# Minibinder designs against pyrimidine 5'-nucleotidase

The target was pyrimidine 5'-nucleotidase from Chloroflexota.

Target sequence: MIKVLAFDLDETLYPPRTGLMEAINERIKLYMVEKLGFNPQEVDRIRQNYYLTYGTSLRGLMVEHNIDPDDYLRFVHDVPLERYLSPNNREFREALSRIPLEKVIFTNASREHALNIINYLGLAGLFSRIVDIRDLNFICKPNHQAYERFLEIVGVKGEECILVDDTPRNLVAAKAFGIITVLIGGEPQEGVDFVIQTLAEIEGVVKEILAVEKMKG

Starting minibinder: DEPLPQLYRLLADLLQAEARGELSYYNAKTLVNRFIELFAGELREGGRVLSPEEARARVERLFERYGASLDSEIRERIARMSEEEAVAFVAAR

All structures and binding outcomes described here were computed, and none was measured.

Design 1. Tyr26→Ile + Asn27→Leu + Phe35→Val altered helix 2 of the starting binder, which served as the template until outranked. Tyr26 had contacted target Pro188, Phe194 and Val195 and hydrogen-bonded to the Val192 backbone. Asn27 had met target Phe194 and hydrogen-bonded to the Val195 backbone, while Phe35 lay against target Val212 and Met215. Predicted affinity decreased sharply. No reliable complex emerged, plausibly because aliphatic side chains cannot supply those hydrogen bonds, though no single mutation could be blamed.

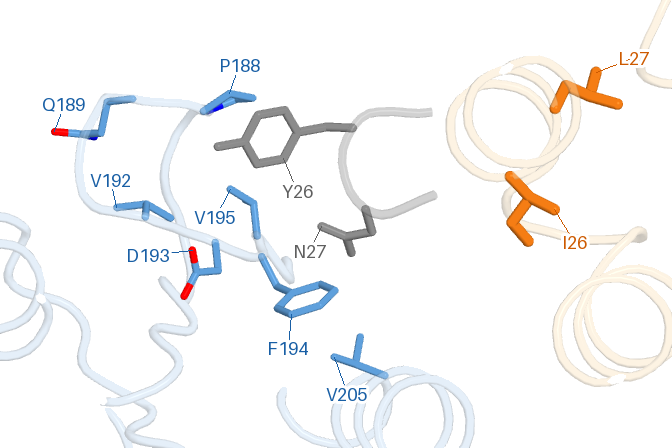
Tyr26→Ile and Asn27→Leu overlaid on the template's pose near target Pro188, Val192, Phe194 and Val195, with old side chains gray, new ones orange and target residues blue. These views use one predicted model apiece and draw its polar contacts as dashes; the text goes by what most predictions agree on, which may be fewer bonds.

Design 2. Leu31→Ala + Arg34→Phe + Phe35→Asn changed the middle of helix 2. Besides the Phe35 contacts, this stretch had placed Leu31 against target Phe194, Glu208 and Ile209, and Arg34 against target Ile180, with a salt bridge to Glu213. The design ranked far worse, and its position on the target was uncertain. Shrinking two hydrophobic side chains while removing a charge pair probably cost too much.

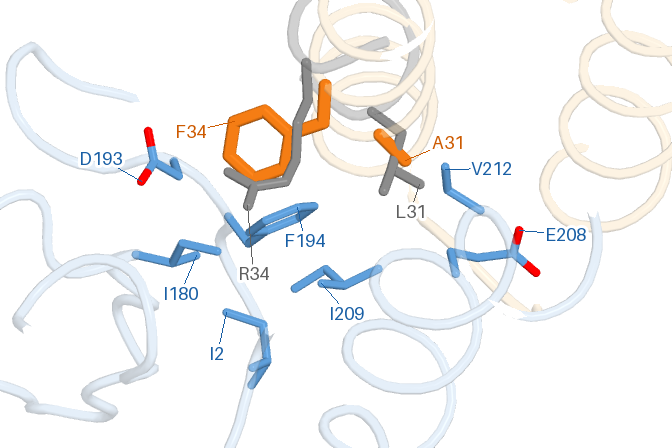
Arg34→Phe and Leu31→Ala with target Ile180, Phe194, Glu208 and Ile209.

Design 3. Arg93→Asn replaced the binder's last residue, which had no persistent target contact. The mutation was predicted to be neutral and was not kept. Asparagine also stayed clear of the target, so the terminus seemed to matter little.

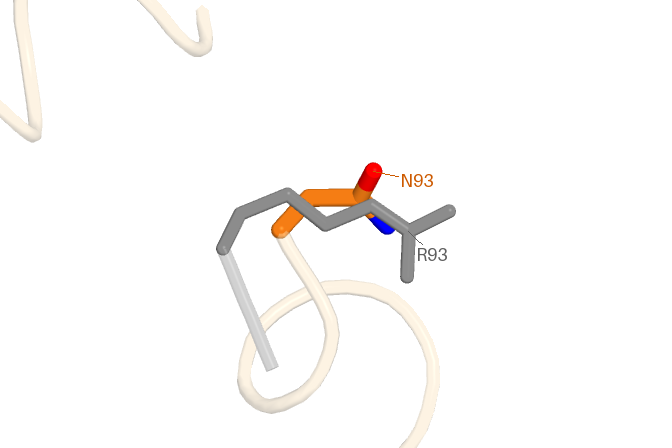
Arg93→Asn, with no target residue close enough to be drawn.

Design 4. Asn27→Lys changed only the residue that had touched target Phe194 and bonded to the Val195 backbone. It was predicted to weaken binding greatly, and no dependable pose was found. A short amide can pair with the exposed backbone of a strand, and the long, charged lysine probably could not reproduce that geometry.

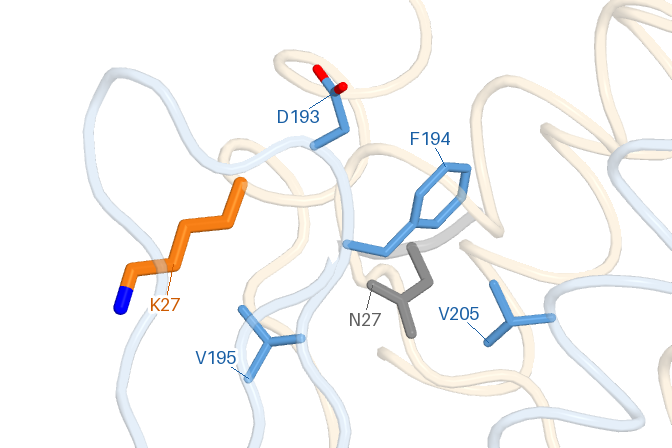
Asn27→Lys overlaid on the template's pose beside target Phe194 and Val195.

Design 5. Thr30→Trp replaced a residue that had sat against target Asp193 and Phe194 and hydrogen-bonded to the Asp193 backbone. The change was predicted to be strongly deleterious. The binder could not be placed with confidence, perhaps because the hydroxyl was gone and the indole was too large for so close an approach.

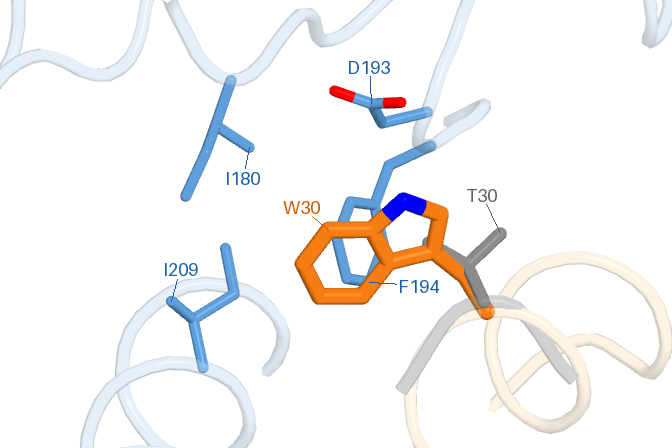
Thr30→Trp with target Ile180, Asp193, Phe194 and Ile209.

Design 6. Phe39→Ile exchanged a helix 2 ring that had rested on target Met215 and Lys216. Predicted affinity decreased. Isoleucine made no lasting target contact, and the backbone hydrogen bond between binder Leu38 and target Lys216 disappeared. The β-branched side chain may have shifted this end of the helix.

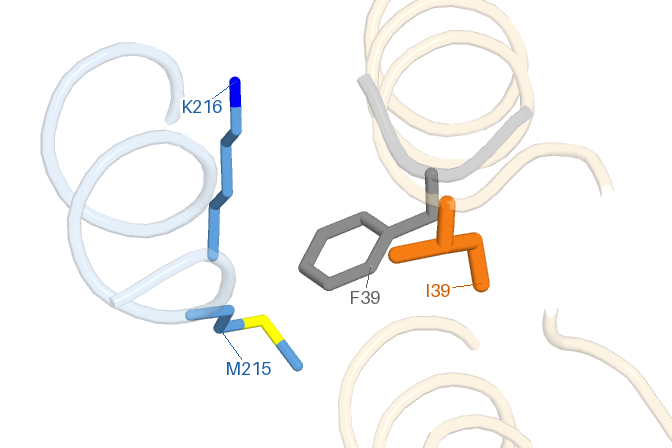
Phe39→Ile beside target Met215 and Lys216.

Design 7. Gln6→Met + Arg34→Asp + Phe39→Trp involved both helices 1 and 2. Gln6 had only grazed target Met215, Arg34 had engaged target Ile180 and Glu213, and Phe39 had covered target Met215 and Lys216. Together the mutations were predicted to weaken binding severely, leaving no credible pose. Putting an acid opposite target Glu213 was a likely cause, although it was not tested alone.

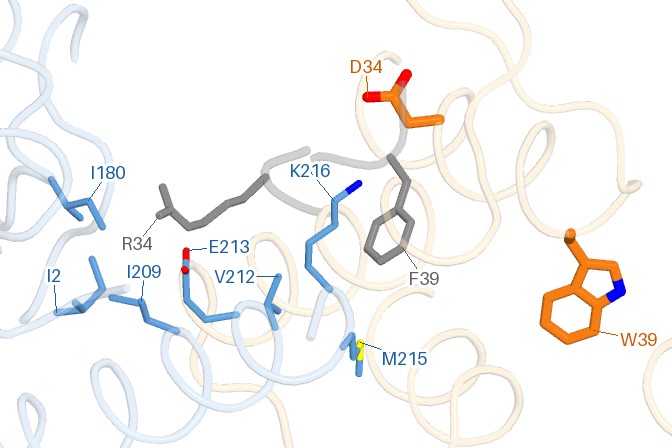
Arg34→Asp and Phe39→Trp overlaid on the template's pose near target Ile180, Glu213, Met215 and Lys216.

Design 8. Leu31→Trp enlarged the side chain lying among target Phe194, Glu208 and Ile209. This design ranked far below the template and gave no trustworthy complex. The space between the target's strand and helix apparently suited leucine but could not take a rigid double ring.

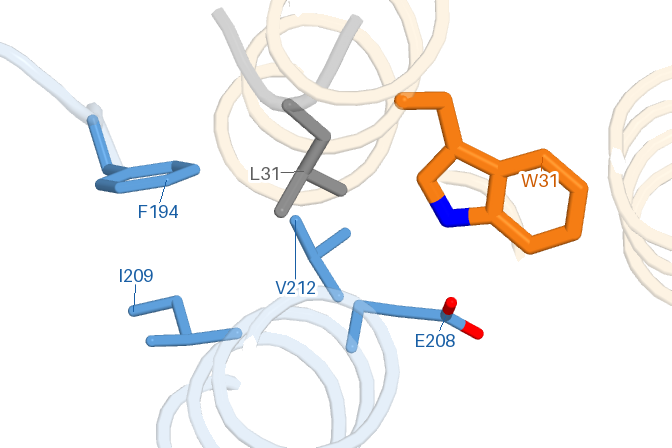
Leu31→Trp overlaid on the template's pose among target Phe194, Glu208, Ile209 and Val212.

Design 9. Leu14→Ala + Tyr26→Ser + Arg34→Phe altered a helix 1 residue that had brushed target Glu208, the tyrosine spanning target Pro188, Phe194 and Val195, and the arginine paired with target Glu213. Predicted affinity fell steeply, and the binding mode was unresolved. Serine is probably too short to replace tyrosine's packing or reach the target Val192 backbone, and phenylalanine cannot form a salt bridge, but these effects were not separated.

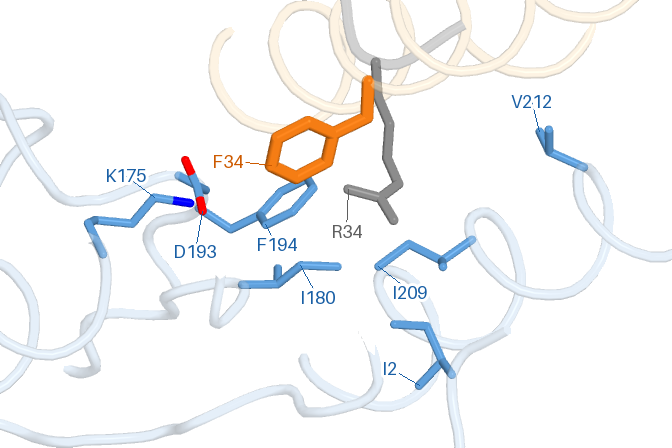
Arg34→Phe with target Ile180, Asp193, Phe194 and Ile209.

Design 10. Phe39→Asn put a small polar residue in place of the ring on target Met215 and Lys216. Predicted affinity was essentially unchanged, and the template stayed. Asparagine only skimmed target Lys216 and Gly217, so the ring's packing appeared dispensable. The result of design 6 may therefore have owed more to the lost Leu38 hydrogen bond than to the missing ring.

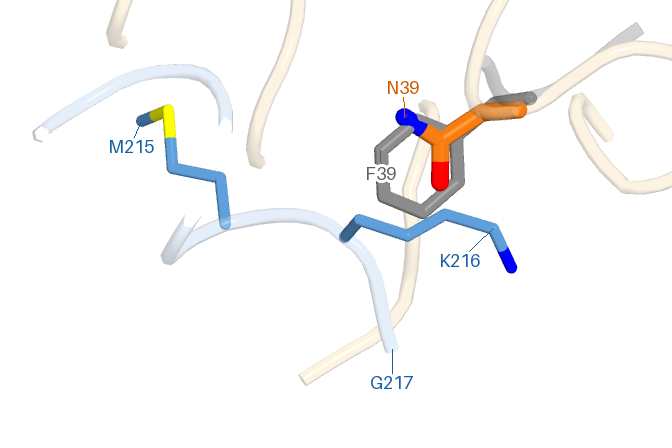
Phe39→Asn near target Met215, Lys216 and Gly217.

Design 11. Gln6→Tyr + Leu31→Asp + Phe39→Asp changed two residues bordering target Met215, along with the leucine against target Phe194, Glu208 and Ile209. The combination was predicted to be highly deleterious, with no well-defined pose. Asp31 was the likeliest cause, since it would bring a negative charge into a largely hydrophobic site beside target Glu208, though the other mutations may have contributed.

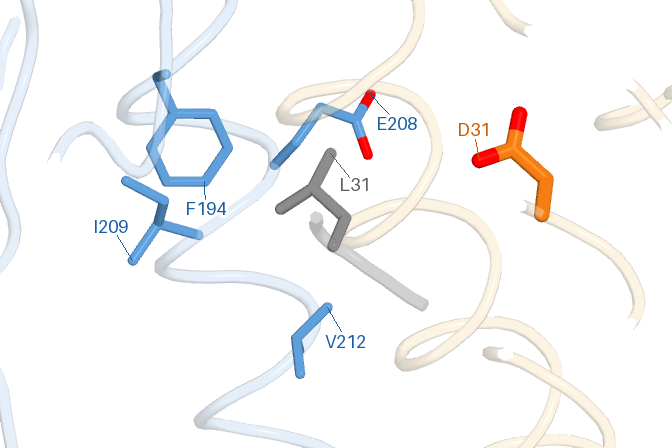
Leu31→Asp overlaid on the template's pose near target Phe194, Glu208 and Ile209.

Design 12. Gln6→Leu + Phe35→Tyr + Val59→Leu altered the glutamine at the edge of target Met215, the ring on target Val212 and Met215, and a helix 3 residue with no steady target contact. The design ranked about level with the template and was not adopted. Tyr35 kept the same partners, while neither leucine engaged the target consistently. Preserving the aromatic ring probably preserved the fit.

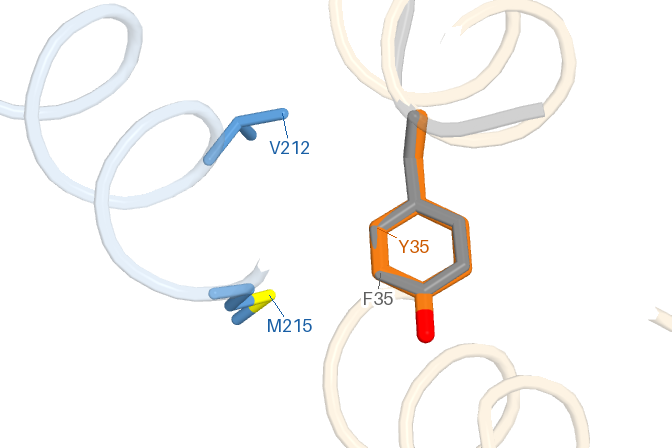
Phe35→Tyr against target Val212 and Met215.

Design 13. Asn27→Ser shortened the residue that had met target Phe194 and the Val195 backbone while keeping it polar. Predicted affinity decreased markedly, and no convincing pose remained. Taken with the lysine and leucine variants, this suggested that the site needed asparagine's particular reach and amide geometry, and that polarity alone was insufficient.

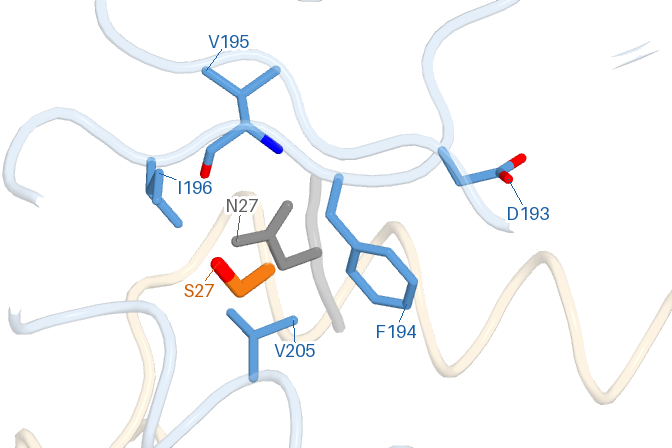
Asn27→Ser overlaid on the template's pose beside target Asp193, Phe194 and Val195.

Design 14. Asp13→Arg reversed the charge of a helix 1 residue that had made no stable target contact. It was predicted to strengthen binding, and this design became the template. Arg13 formed a salt bridge with target Glu208. The longer side chain probably added an attraction at the rim of the interface, and may also have relieved repulsion between two acids, without disturbing helix 2.

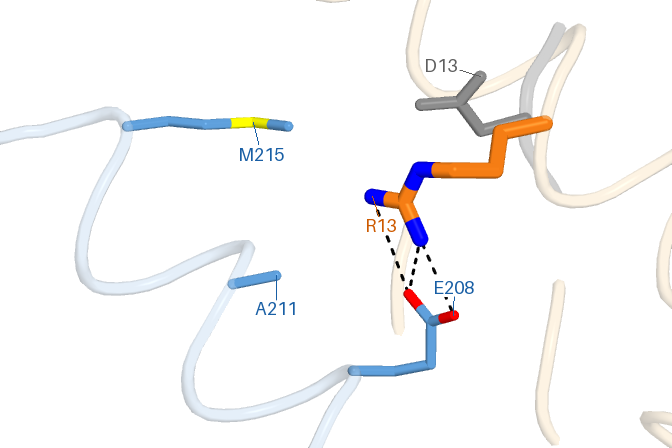
Asp13→Arg with target Glu208, Ala211 and Met215.

Design 15. Glu18→Ala + Leu23→Val + Glu73→Ser changed the Arg13 template in helix 1, the following loop and helix 4, at positions lacking sustained target contact. The set was predicted to be beneficial, and all three mutations were carried forward. None of the new residues engaged the target, although binder Leu38 gained packing against target Glu213. The contacts did not clearly explain the gain. A subtle repositioning or the removal of negative charge near an acidic site may have helped.

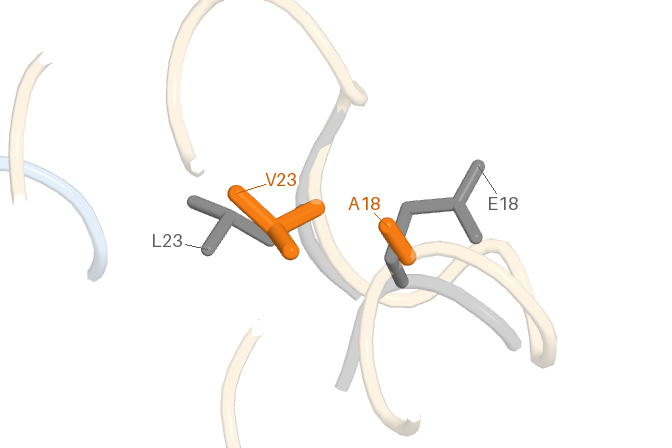
Glu18→Ala and Leu23→Val, with no target residue near enough to be drawn.

Design 16. Gln6→Leu + Thr30→Val + Arg44→Lys was applied to design 15. Gln6 had lightly touched target Met215, Thr30 had contacted target Asp193 and Phe194 and bonded to the Asp193 backbone, and loop residue Arg44 had no regular partner on the target. The design ranked worse and was set aside. Leu6 and Lys44 behaved like their predecessors, but Val30 kept only Phe194, and binder Leu38 lost its contact with target Glu213. Valine resembles threonine without the hydroxyl, so the missing hydrogen bond was the probable, though not isolated, cause.

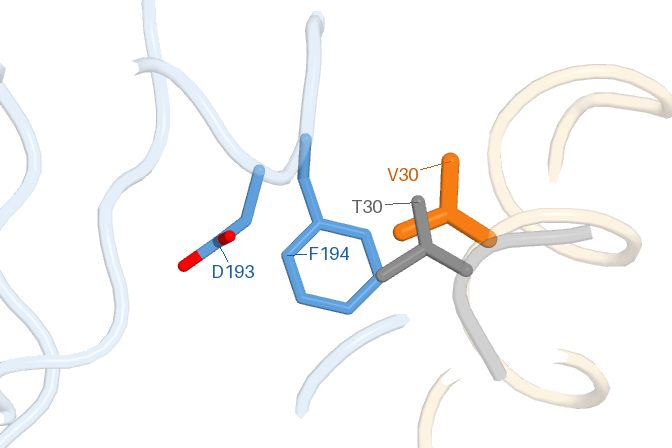
Thr30→Val beside target Asp193 and Phe194.

The best design overall was design 15, carrying Asp13→Arg + Glu18→Ala + Leu23→Val + Glu73→Ser. It ranked far better than the starting binder, and its interface was predicted with confidence.

Final minibinder: DEPLPQLYRLLARLLQAAARGEVSYYNAKTLVNRFIELFAGELREGGRVLSPEEARARVERLFERYGASLDSSIRERIARMSEEEAVAFVAAR

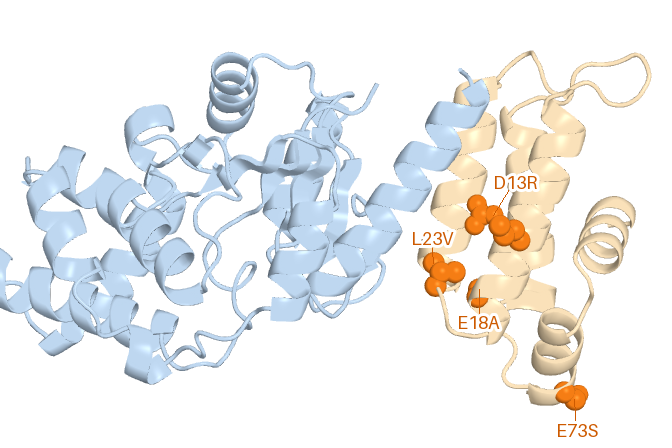
The whole final complex, with the target pale blue, the binder pale orange and side chains that differ from the start shown as orange spheres.

The predictions favored a binder that laid helix 2 across the target's Phe194–Val195 strand and C-terminal helix. Along the strand and its preceding loop, they favored side chains that both packed and hydrogen-bonded to target backbone: Tyr26 to Val192, Asn27 to Val195 and Thr30 to Asp193. The hydrophobic center suited a medium-sized aliphatic residue, Leu31, against target Phe194 and Ile209, and an aromatic ring at binder position 35, supported by Leu10, against target Val212 and Met215. Around it, complementary charges paired binder Arg13 with target Glu208, Arg34 with Glu213, and Glu42 with Lys216, which also hydrogen-bonded to the binder's Leu38 backbone.

Single mutations argued against lysine or serine at binder position 27, tryptophan at 30 or 31, and isoleucine at 39, although asparagine was tolerated there. Combined mutations suggested, less firmly, avoiding acids at 31 and 34 and the loss of the ring at 26 or 35, the hydroxyl at 30 or the positive charge at 34. Overall, the predictions favored leaving the central contacts of helix 2 intact and seeking gains around them.